The surface this binder covers is a largely hydrophobic stretch of β-sheet, flanked by helices and edged with polar loops. It belongs to a DUF4252 domain-containing protein from Bacteroidales. Every structure and binding effect described here comes from prediction, and none has been measured.

Target sequence: MKKFLFTLILLMIVAFPSSAQQEHDFAAHFMETYGNTEELTCTTVSPQMMERIIRLKEVEGDDKNLQVLTQIKSIRIISCGQYSEAGVFYKKAGMLARENKKRYKRYAEKDDTAIYIRRRGRLIVELVVIRLKDEKNFSLLNFTGNMSDKFISQVMNI

The starting design is a minibinder of 86 residues: QESVEEQLEELLKKAGNLSGEEFIDELIDIRKNNKVNPEQDGMFVEALLRYIARNIGNSEEALELLAKFLQKFIEEQSKSSESEEQ

Folding the sequences together gives this model.
Amino acid sequence: MKKFLFTLILLMIVAFPSSAQQEHDFAAHFMETYGNTEELTCTTVSPQMMERIIRLKEVEGDDKNLQVLTQIKSIRIISCGQYSEAGVFYKKAGMLARENKKRYKRYAEKDDTAIYIRRRGRLIVELVVIRLKDEKNFSLLNFTGNMSDKFISQVMNI
Amino acid sequence: QESVEEQLEELLKKAGNLSGEEFIDELIDIRKNNKVNPEQDGMFVEALLRYIARNIGNSEEALELLAKFLQKFIEEQSKSSESEEQ
Repeated sequence: MKKFLFTLILLMIVAFPSSAQQEHDFAAHFMETYGNTEELTCTTVSPQMMERIIRLKEVEGDDKNLQVLTQIKSIRIISCGQYSEAGVFYKKAGMLARENKKRYKRYAEKDDTAIYIRRRGRLIVELVVIRLKDEKNFSLLNFTGNMSDKFISQVMNI
Repeated sequence: QESVEEQLEELLKKAGNLSGEEFIDELIDIRKNNKVNPEQDGMFVEALLRYIARNIGNSEEALELLAKFLQKFIEEQSKSSESEEQ
């Protein structure tokens, strides 16, 4: 009888895979929408990797000043280089952010760089940096976590 | 020939003798001198974060190194798509 109950639990888990797999960060959404191309690469530091890095520090260290890493849950980097249509990706990324104005607020915009944030209360839970350099180098940098405004100002010095 | 993973672990073993900028330069050199597929690129970001976690004592320096590395990393990804004239 207990094996039957475990079988039912396994069937329930399998029956709900898409809800658990849906990553709602901006970069994942961008790749789902526009990533069917060889021109884009996406590099991910997963939440599991971030947790392992932070846990390593807790085990070995007394470095209490490294609270900044605990603000980061994940990092995604999308890039496209030396591509004459990179500006299209830059425009599409901006449009994607602006179509979701309740979720993403523009933090800053200067020349070929646009920065959007998602807040949950006073905490910044998502940072999106969209850049077009020299008309042909597109990049999208996406942090998730629980970030402070000071974190944002330091990352903007990129 | 050493794998990228082995080269990164060897770099991390000597990392205590390197400044953050020297460590970043070594990371970028390893990436340039090897044929790295997109699935391996996360290892380089991870290696930097491990260096920061073990060797950098303040948050401002940690963020500065992270930002500096990400800039160089993105620049190198752009260059690798441009040319094969090694």

Its third and fourth helices lie against the target. Each round mutates the best design so far, the parent, and is compared with it.

Round 1 is p.Leu63Pro/p.Leu66Phe, both in the binder's fourth helix. Leu63 packs against target Val68, Phe151 and Gln154, while Leu66 grazes target Ile72 and Phe143. The modelled interface deteriorates sharply, and the binder can no longer be placed reliably. Proline lacks the backbone NH a helix needs, making it the likelier culprit, though phenylalanine may also crowd the site.

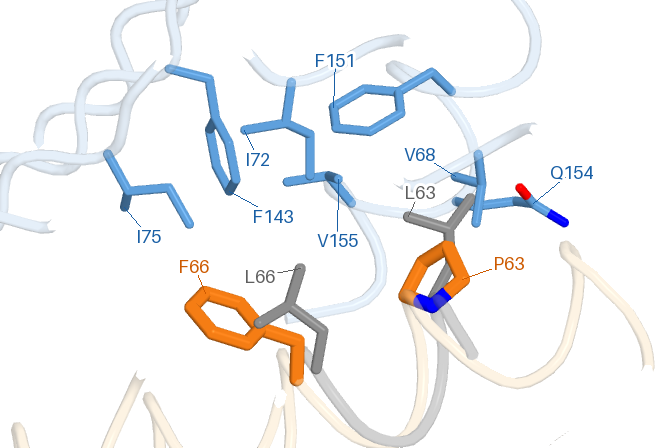
p.Leu63Pro/p.Leu66Phe laid onto the parent's pose, with old side chains gray, new ones orange and target residues, including Val68, Phe143 and Phe151, blue. These views use one predicted model apiece and draw its polar contacts as dashes; the discussion ignores those that don't recur across predictions.

Round 2, p.Leu66Tyr/p.Ser78Asn, changes the same leucine and a serine that brushes target Gly81, Gln82 and Asn137. By the model, this variant is far less likely to bind, and no dependable pose emerges. An aromatic ring may fit poorly at binder position 66, but neither ring has been tried alone.

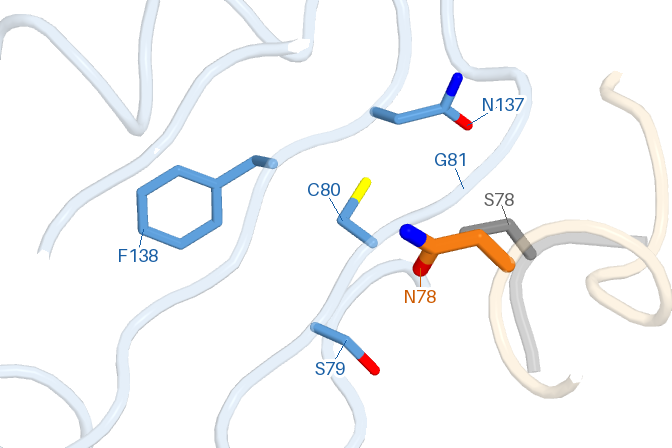
p.Ser78Asn beside target Ser79, Gly81, Asn137 and Phe138.

In round 3 come p.Ala53Glu/p.Glu82Leu. Ala53, in the third helix, hydrogen-bonds through its backbone to target Lys57, and Glu82 rests on target Gln82. The pair is predicted to be very harmful, leaving the pose uncertain. Possible causes include a charge forced into a close contact and a greasy side chain at a polar edge.

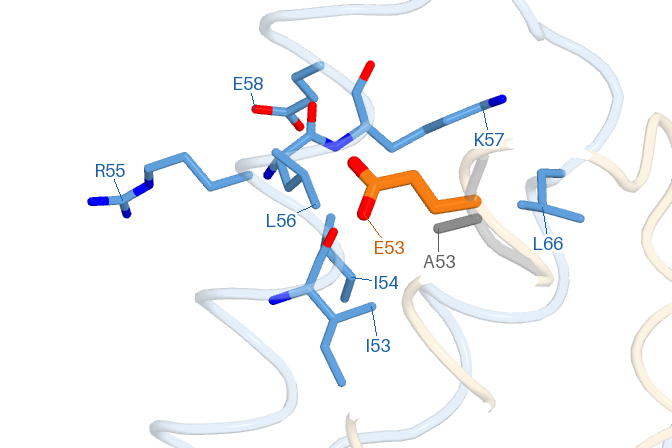
p.Ala53Glu laid onto the parent's pose, near target Ile53, Lys57 and Glu58.

Round 4 revisits that alanine with p.Ala53Leu/p.Ile56Val; the binder's Ile56 sits in a loop, just reaching target Asp63. Predicted affinity decreases. Leu53 packs against target Ile53, Lys57 and Leu69, and Val56 makes a backbone hydrogen bond to target Asn65, but the salt bridge from binder Glu75 to target Lys133 disappears. Extra bulk may nudge the binder out of position.

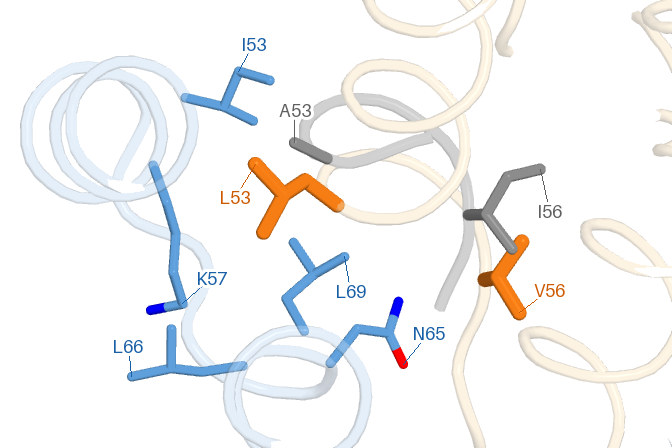
p.Ala53Leu/p.Ile56Val with target Ile53, Lys57, Asn65 and Leu69.

Round 5 tries p.Arg50Lys/p.Ser81Gln. Arg50 skims target Ile53, and Ser81 hydrogen-bonds to the backbone of target Gly81. The modelled interface improves, and this becomes the parent. Lys50 packs on target Leu56, while Gln81 keeps the hydrogen bond and also lies against target Cys80 and Gly81. The third helix gains packing on target Val45 and Leu69 as the fourth loses some elsewhere. Either mutation could be responsible.

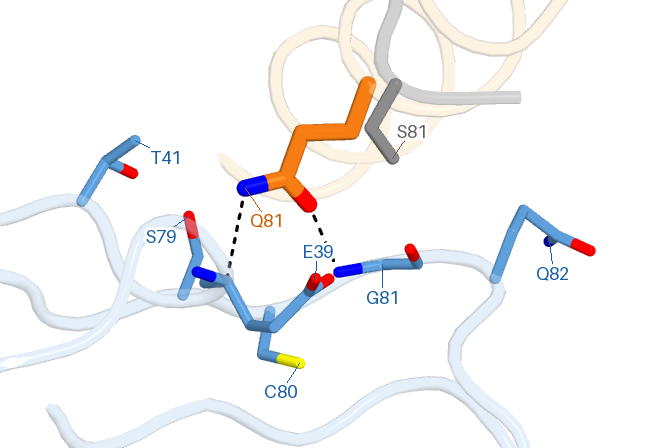
p.Ser81Gln next to target Ser79, Cys80, Gly81 and Gln82.

Round 6 brings p.Ser59Ile/p.Glu64Met to the fourth helix. Ser59 lightly touches target Asn65, Gln67 and Val68, and Glu64 grazes target Gln154. Predicted affinity decreases steeply, with no trustworthy pose. Serine often stabilizes the start of a helix, a role isoleucine fills poorly, but such light contacts do not settle the cause.

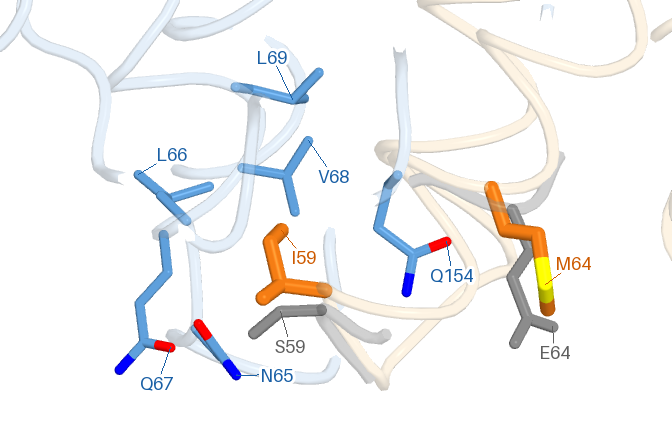
p.Ser59Ile/p.Glu64Met laid onto the parent's pose, near target Asn65, Val68 and Gln154.

Round 7 is p.Glu60Leu alone, replacing a glutamate that packs against target Lys150 and forms a salt bridge with it. The mutation is predicted to be harmful. The binder adopts a different pose, with Leu60 on target Val155. Trading a charge for a hydrophobic group may favor that competing placement.

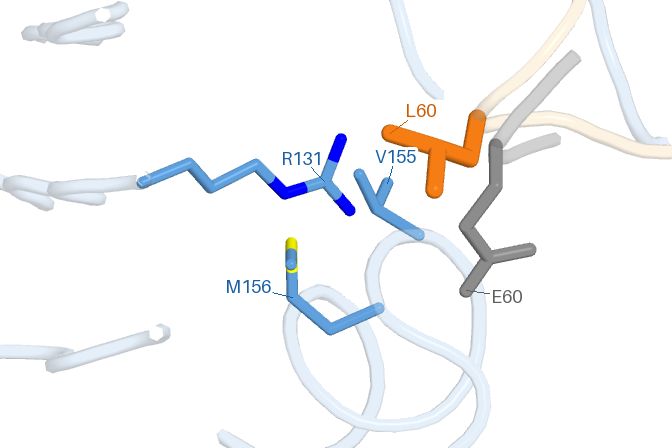
p.Glu60Leu with the old binder laid onto the new pose, near target Arg131, Val155 and Met156.

In round 8, p.Lys50Ile changes the lysine resting on target Leu56. The design is much more likely to bind, by the model, and takes over as parent. Ile50 packs against both Ile53 and Leu56 of the target, a nonpolar patch that probably suits a branched hydrocarbon better than a flexible, charged chain. Nearby, binder Ala53 gains a backbone hydrogen bond with target Glu58, and binder Arg54 packs on that glutamate.

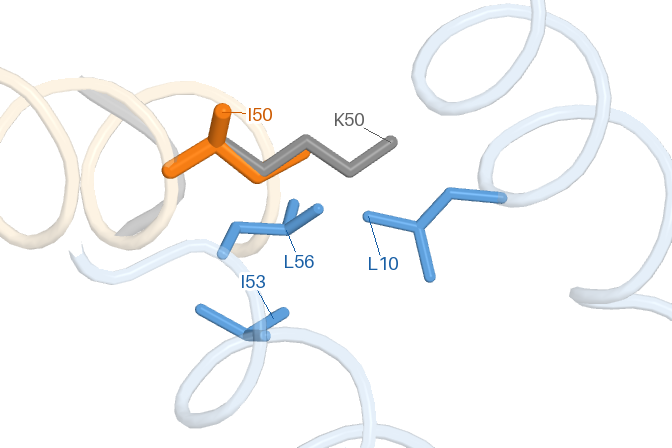
p.Lys50Ile with the old binder laid onto the new pose, beside target Leu10, Ile53 and Leu56.

Round 9 combines p.Asn55Leu/p.Leu70Ile. Asn55 hardly reaches target Val59, whereas Leu70 packs on target Leu141 and Ile158. The modelled interface deteriorates badly. Leu55 finds no stable partner, and Ile70 keeps Leu141 but exchanges Ile158 for Phe143. The binder's hydrogen bonds to target Glu58 and Gly81 also go. Branching closer to the backbone at position 70 may shift the helix, though the mutations cannot be separated.

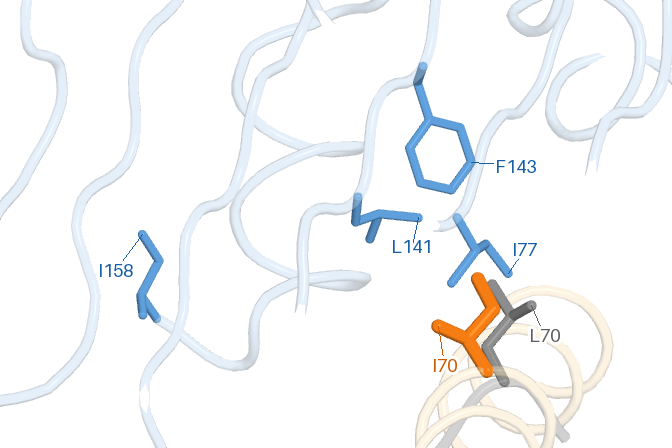
p.Leu70Ile among target Ile77, Leu141, Phe143 and Ile158.

Round 10, p.Glu46Val, alters a third-helix glutamate lying against target Val45, Met49 and Ile53. Predicted affinity decreases greatly. Valine touches the same residues, although binder Ile50 loses its packing on target Ile53. The contacts explain little of so large a drop; valine's shorter reach or weaker helix preference may matter.

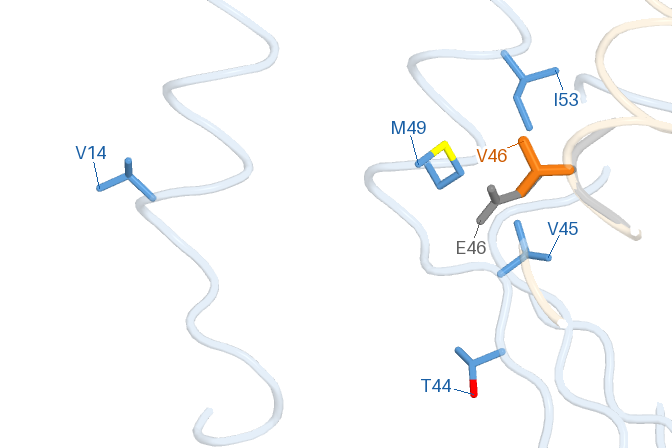
p.Glu46Val against target Val45, Met49 and Ile53.

Round 11 introduces p.Ala67Phe/p.Ser78Gln. Ala67 packs on target Ile158, and Ser78 still only brushes target Gly81, Gln82 and Asn137. Together they are predicted to be helpful, and both are carried forward. Phe67 nestles among target Phe143, Phe151, Gln154, Val155 and Ile158, apparently filling space that alanine left empty. Gln78 packs on target Gly81 and Asn137 and hydrogen-bonds to the backbone of target Phe138. Either could drive the gain, which comes despite lost contacts with target Glu58.

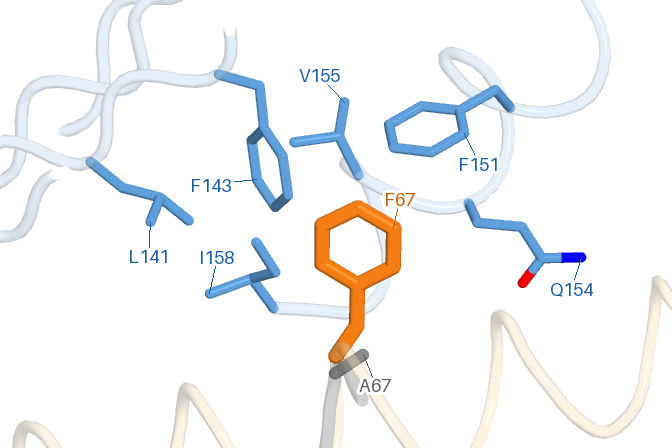
p.Ala67Phe surrounded by target Phe143, Phe151, Gln154, Val155 and Ile158.

Round 12 tests p.Gly42Ser/p.Leu63Ile. Gly42 skims the target strand from Thr43 to Val45, and Leu63 sits on target Val68, Phe151 and Gln154. The pair is predicted to be harmless but no better, so the parent stays. Both new residues keep the old contacts, as modest changes often do.

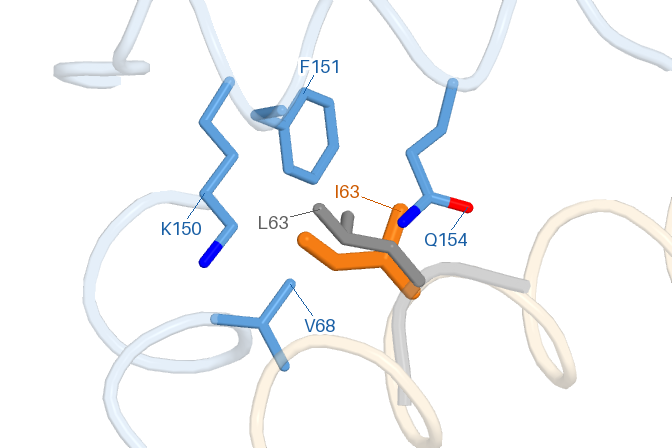
p.Leu63Ile with target Val68, Phe151 and Gln154.

For round 13, p.Asn58Asp changes a loop residue with no lasting target contact. Predicted affinity holds about steady, and the mutation is not kept. Asp58 only grazes target Asn65, probably too little contact for its charge to count.

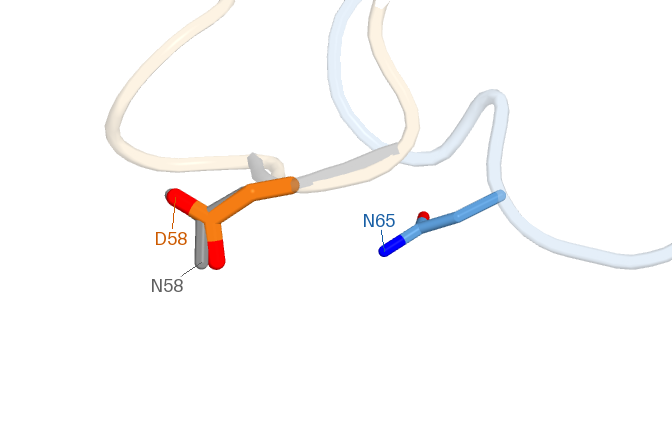
p.Asn58Asp near target Asn65.

Round 14 is p.Arg54Lys, at a third-helix arginine loosely touching target Phe4, Leu56, Lys57 and Glu60. The modelled interface neither improves nor deteriorates appreciably, and the parent stands. Lys54 just brushes target Leu56, suggesting a peripheral position where either positive side chain serves.

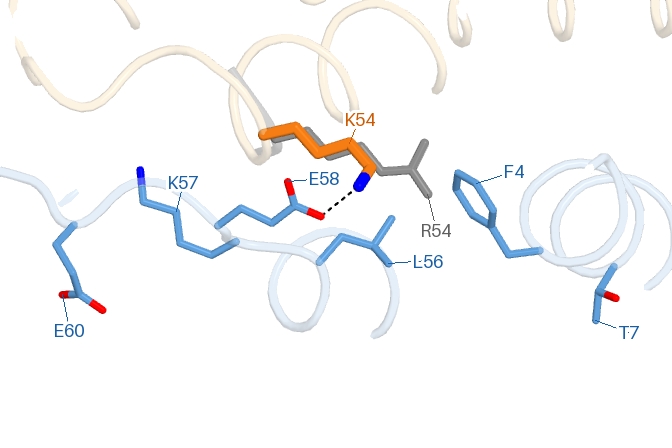
p.Arg54Lys near target Phe4, Leu56, Lys57 and Glu60.

Round 15 applies p.Leu63Ile by itself to the leucine on target Val68, Phe151 and Gln154. By the model, it is about as likely to bind as the parent, which is retained. Isoleucine has the same partners, so this spot seems to accept either aliphatic shape.

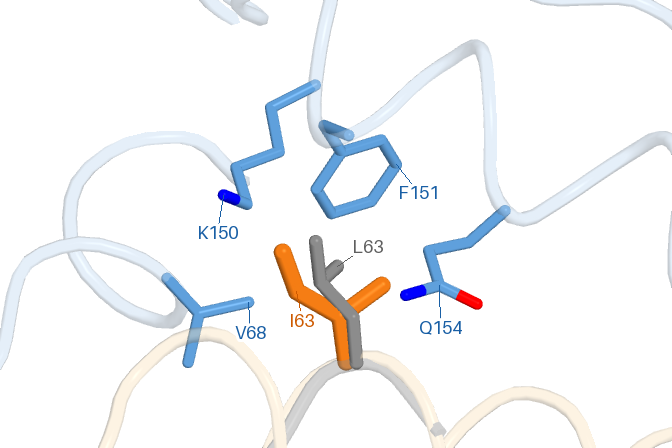
p.Leu63Ile alone, beside target Val68, Lys150, Phe151 and Gln154.

Round 16 pairs p.Arg54Lys/p.Glu60Asp. Arg54 has the loose contacts just described, and in this parent the binder's Glu60 merely grazes target Gln154. Predicted affinity is essentially unchanged, and neither mutation is adopted. Yet Lys54 forms a salt bridge with target Glu58, and Asp60 forms one with target Lys150. Exposed ion pairs often add little, because water already satisfies their charges.

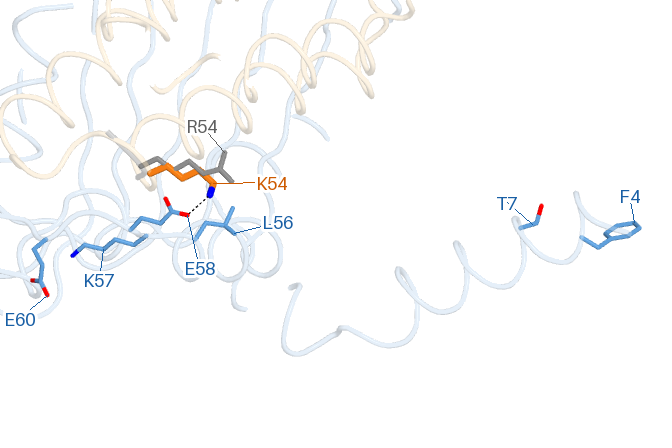
p.Arg54Lys with target Leu56, Lys57, Glu58 and Glu60.

In round 17 the mutations are p.Glu9Lys/p.Gln77Met. Glu9, in the binder's first helix, packs on target Leu5 and Leu8, while Gln77 hydrogen-bonds to target Thr43 and rests on target Ser79. They are predicted to be harmless, without displacing the parent. Lys9 only skims target Thr7, and Met77 packs on target Ile77 and Ser79. That packing may offset the lost hydrogen bond.

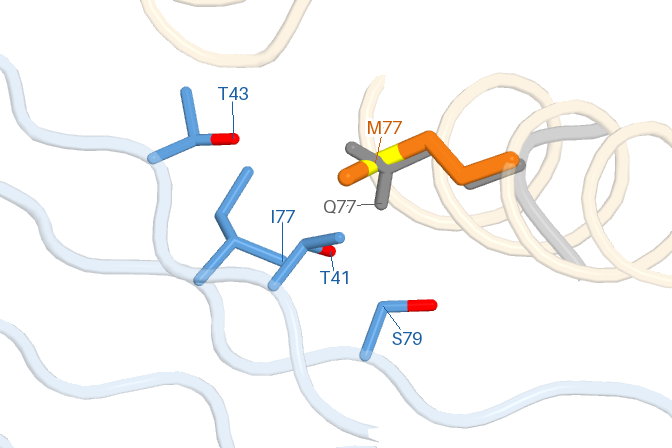
p.Gln77Met over target Thr43, Ile77 and Ser79.

Round 18 makes p.Gly57Lys/p.Gln71Asp, at a loop glycine brushing target Asn65 and a fourth-helix glutamine brushing target Ile158. The modelled interface is about as good as before, so the parent remains. Lys57 stays loosely near target Lys64 and Asn65. Asp71 gains a salt bridge with target Arg131 while binder Glu75 loses its bridge with target Lys133, plausibly an even trade.

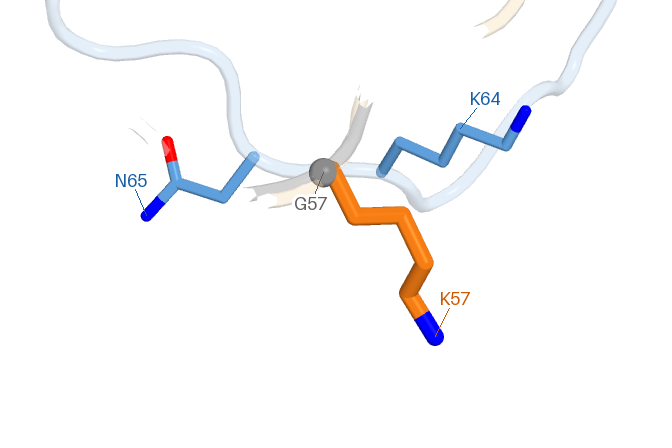
p.Gly57Lys beside target Lys64 and Asn65.

The best design overall comes from round 11 and differs from the start by p.Arg50Ile/p.Ala67Phe/p.Ser78Gln/p.Ser81Gln. Its interface is predicted with confidence, and by the model it is far more likely to bind than the starting design.

Final sequence: QESVEEQLEELLKKAGNLSGEEFIDELIDIRKNNKVNPEQDGMFVEALLIYIARNIGNSEEALELLFKFLQKFIEEQQKSQESEEQ

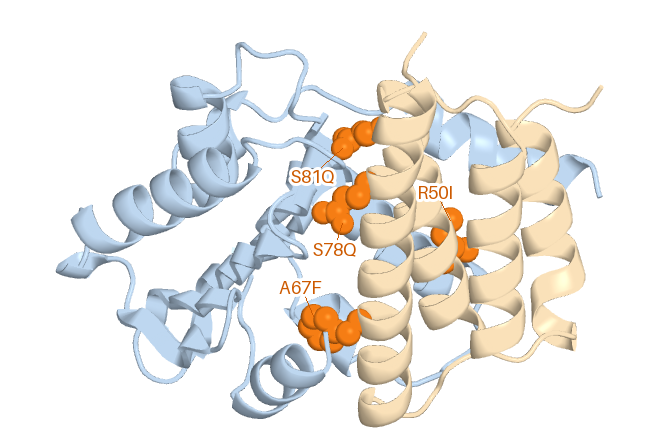
The whole final complex, target pale blue and binder pale orange, with side chains that differ from the start as orange spheres.

For this target, the predictions favor well-fitted hydrophobic side chains in two places. On the third helix, binder Leu49 and Ile50 cover the region around target Val45 and Ile53, with isoleucine at 50 the clearest single gain. On the fourth, leucine or isoleucine at 63, Leu66, Phe67 and Leu70 cover the surface formed by target Val68, Leu141, Phe143, Phe151 and Ile158, and binder Phe73 and Ile74 extend the packing to target Ile77. At the polar edge, glutamines at binder positions 78 and 81 reach the backbone of target Phe138 and Gly81. Like Phe67, each was favored only as part of a pair.

The predictions also favor keeping glutamate at binder position 46 and an acidic residue at 60, since hydrophobic replacements there are modelled as harmful. Proline at 63, aromatics at 66, larger residues at 53, and isoleucine at 59 or 70 are best avoided too, though each was tried only alongside another mutation. Binder positions 42, 54, 57, 58, 71 and 77 tolerate the changes tried, and new salt bridges around the rim bring no predicted gain.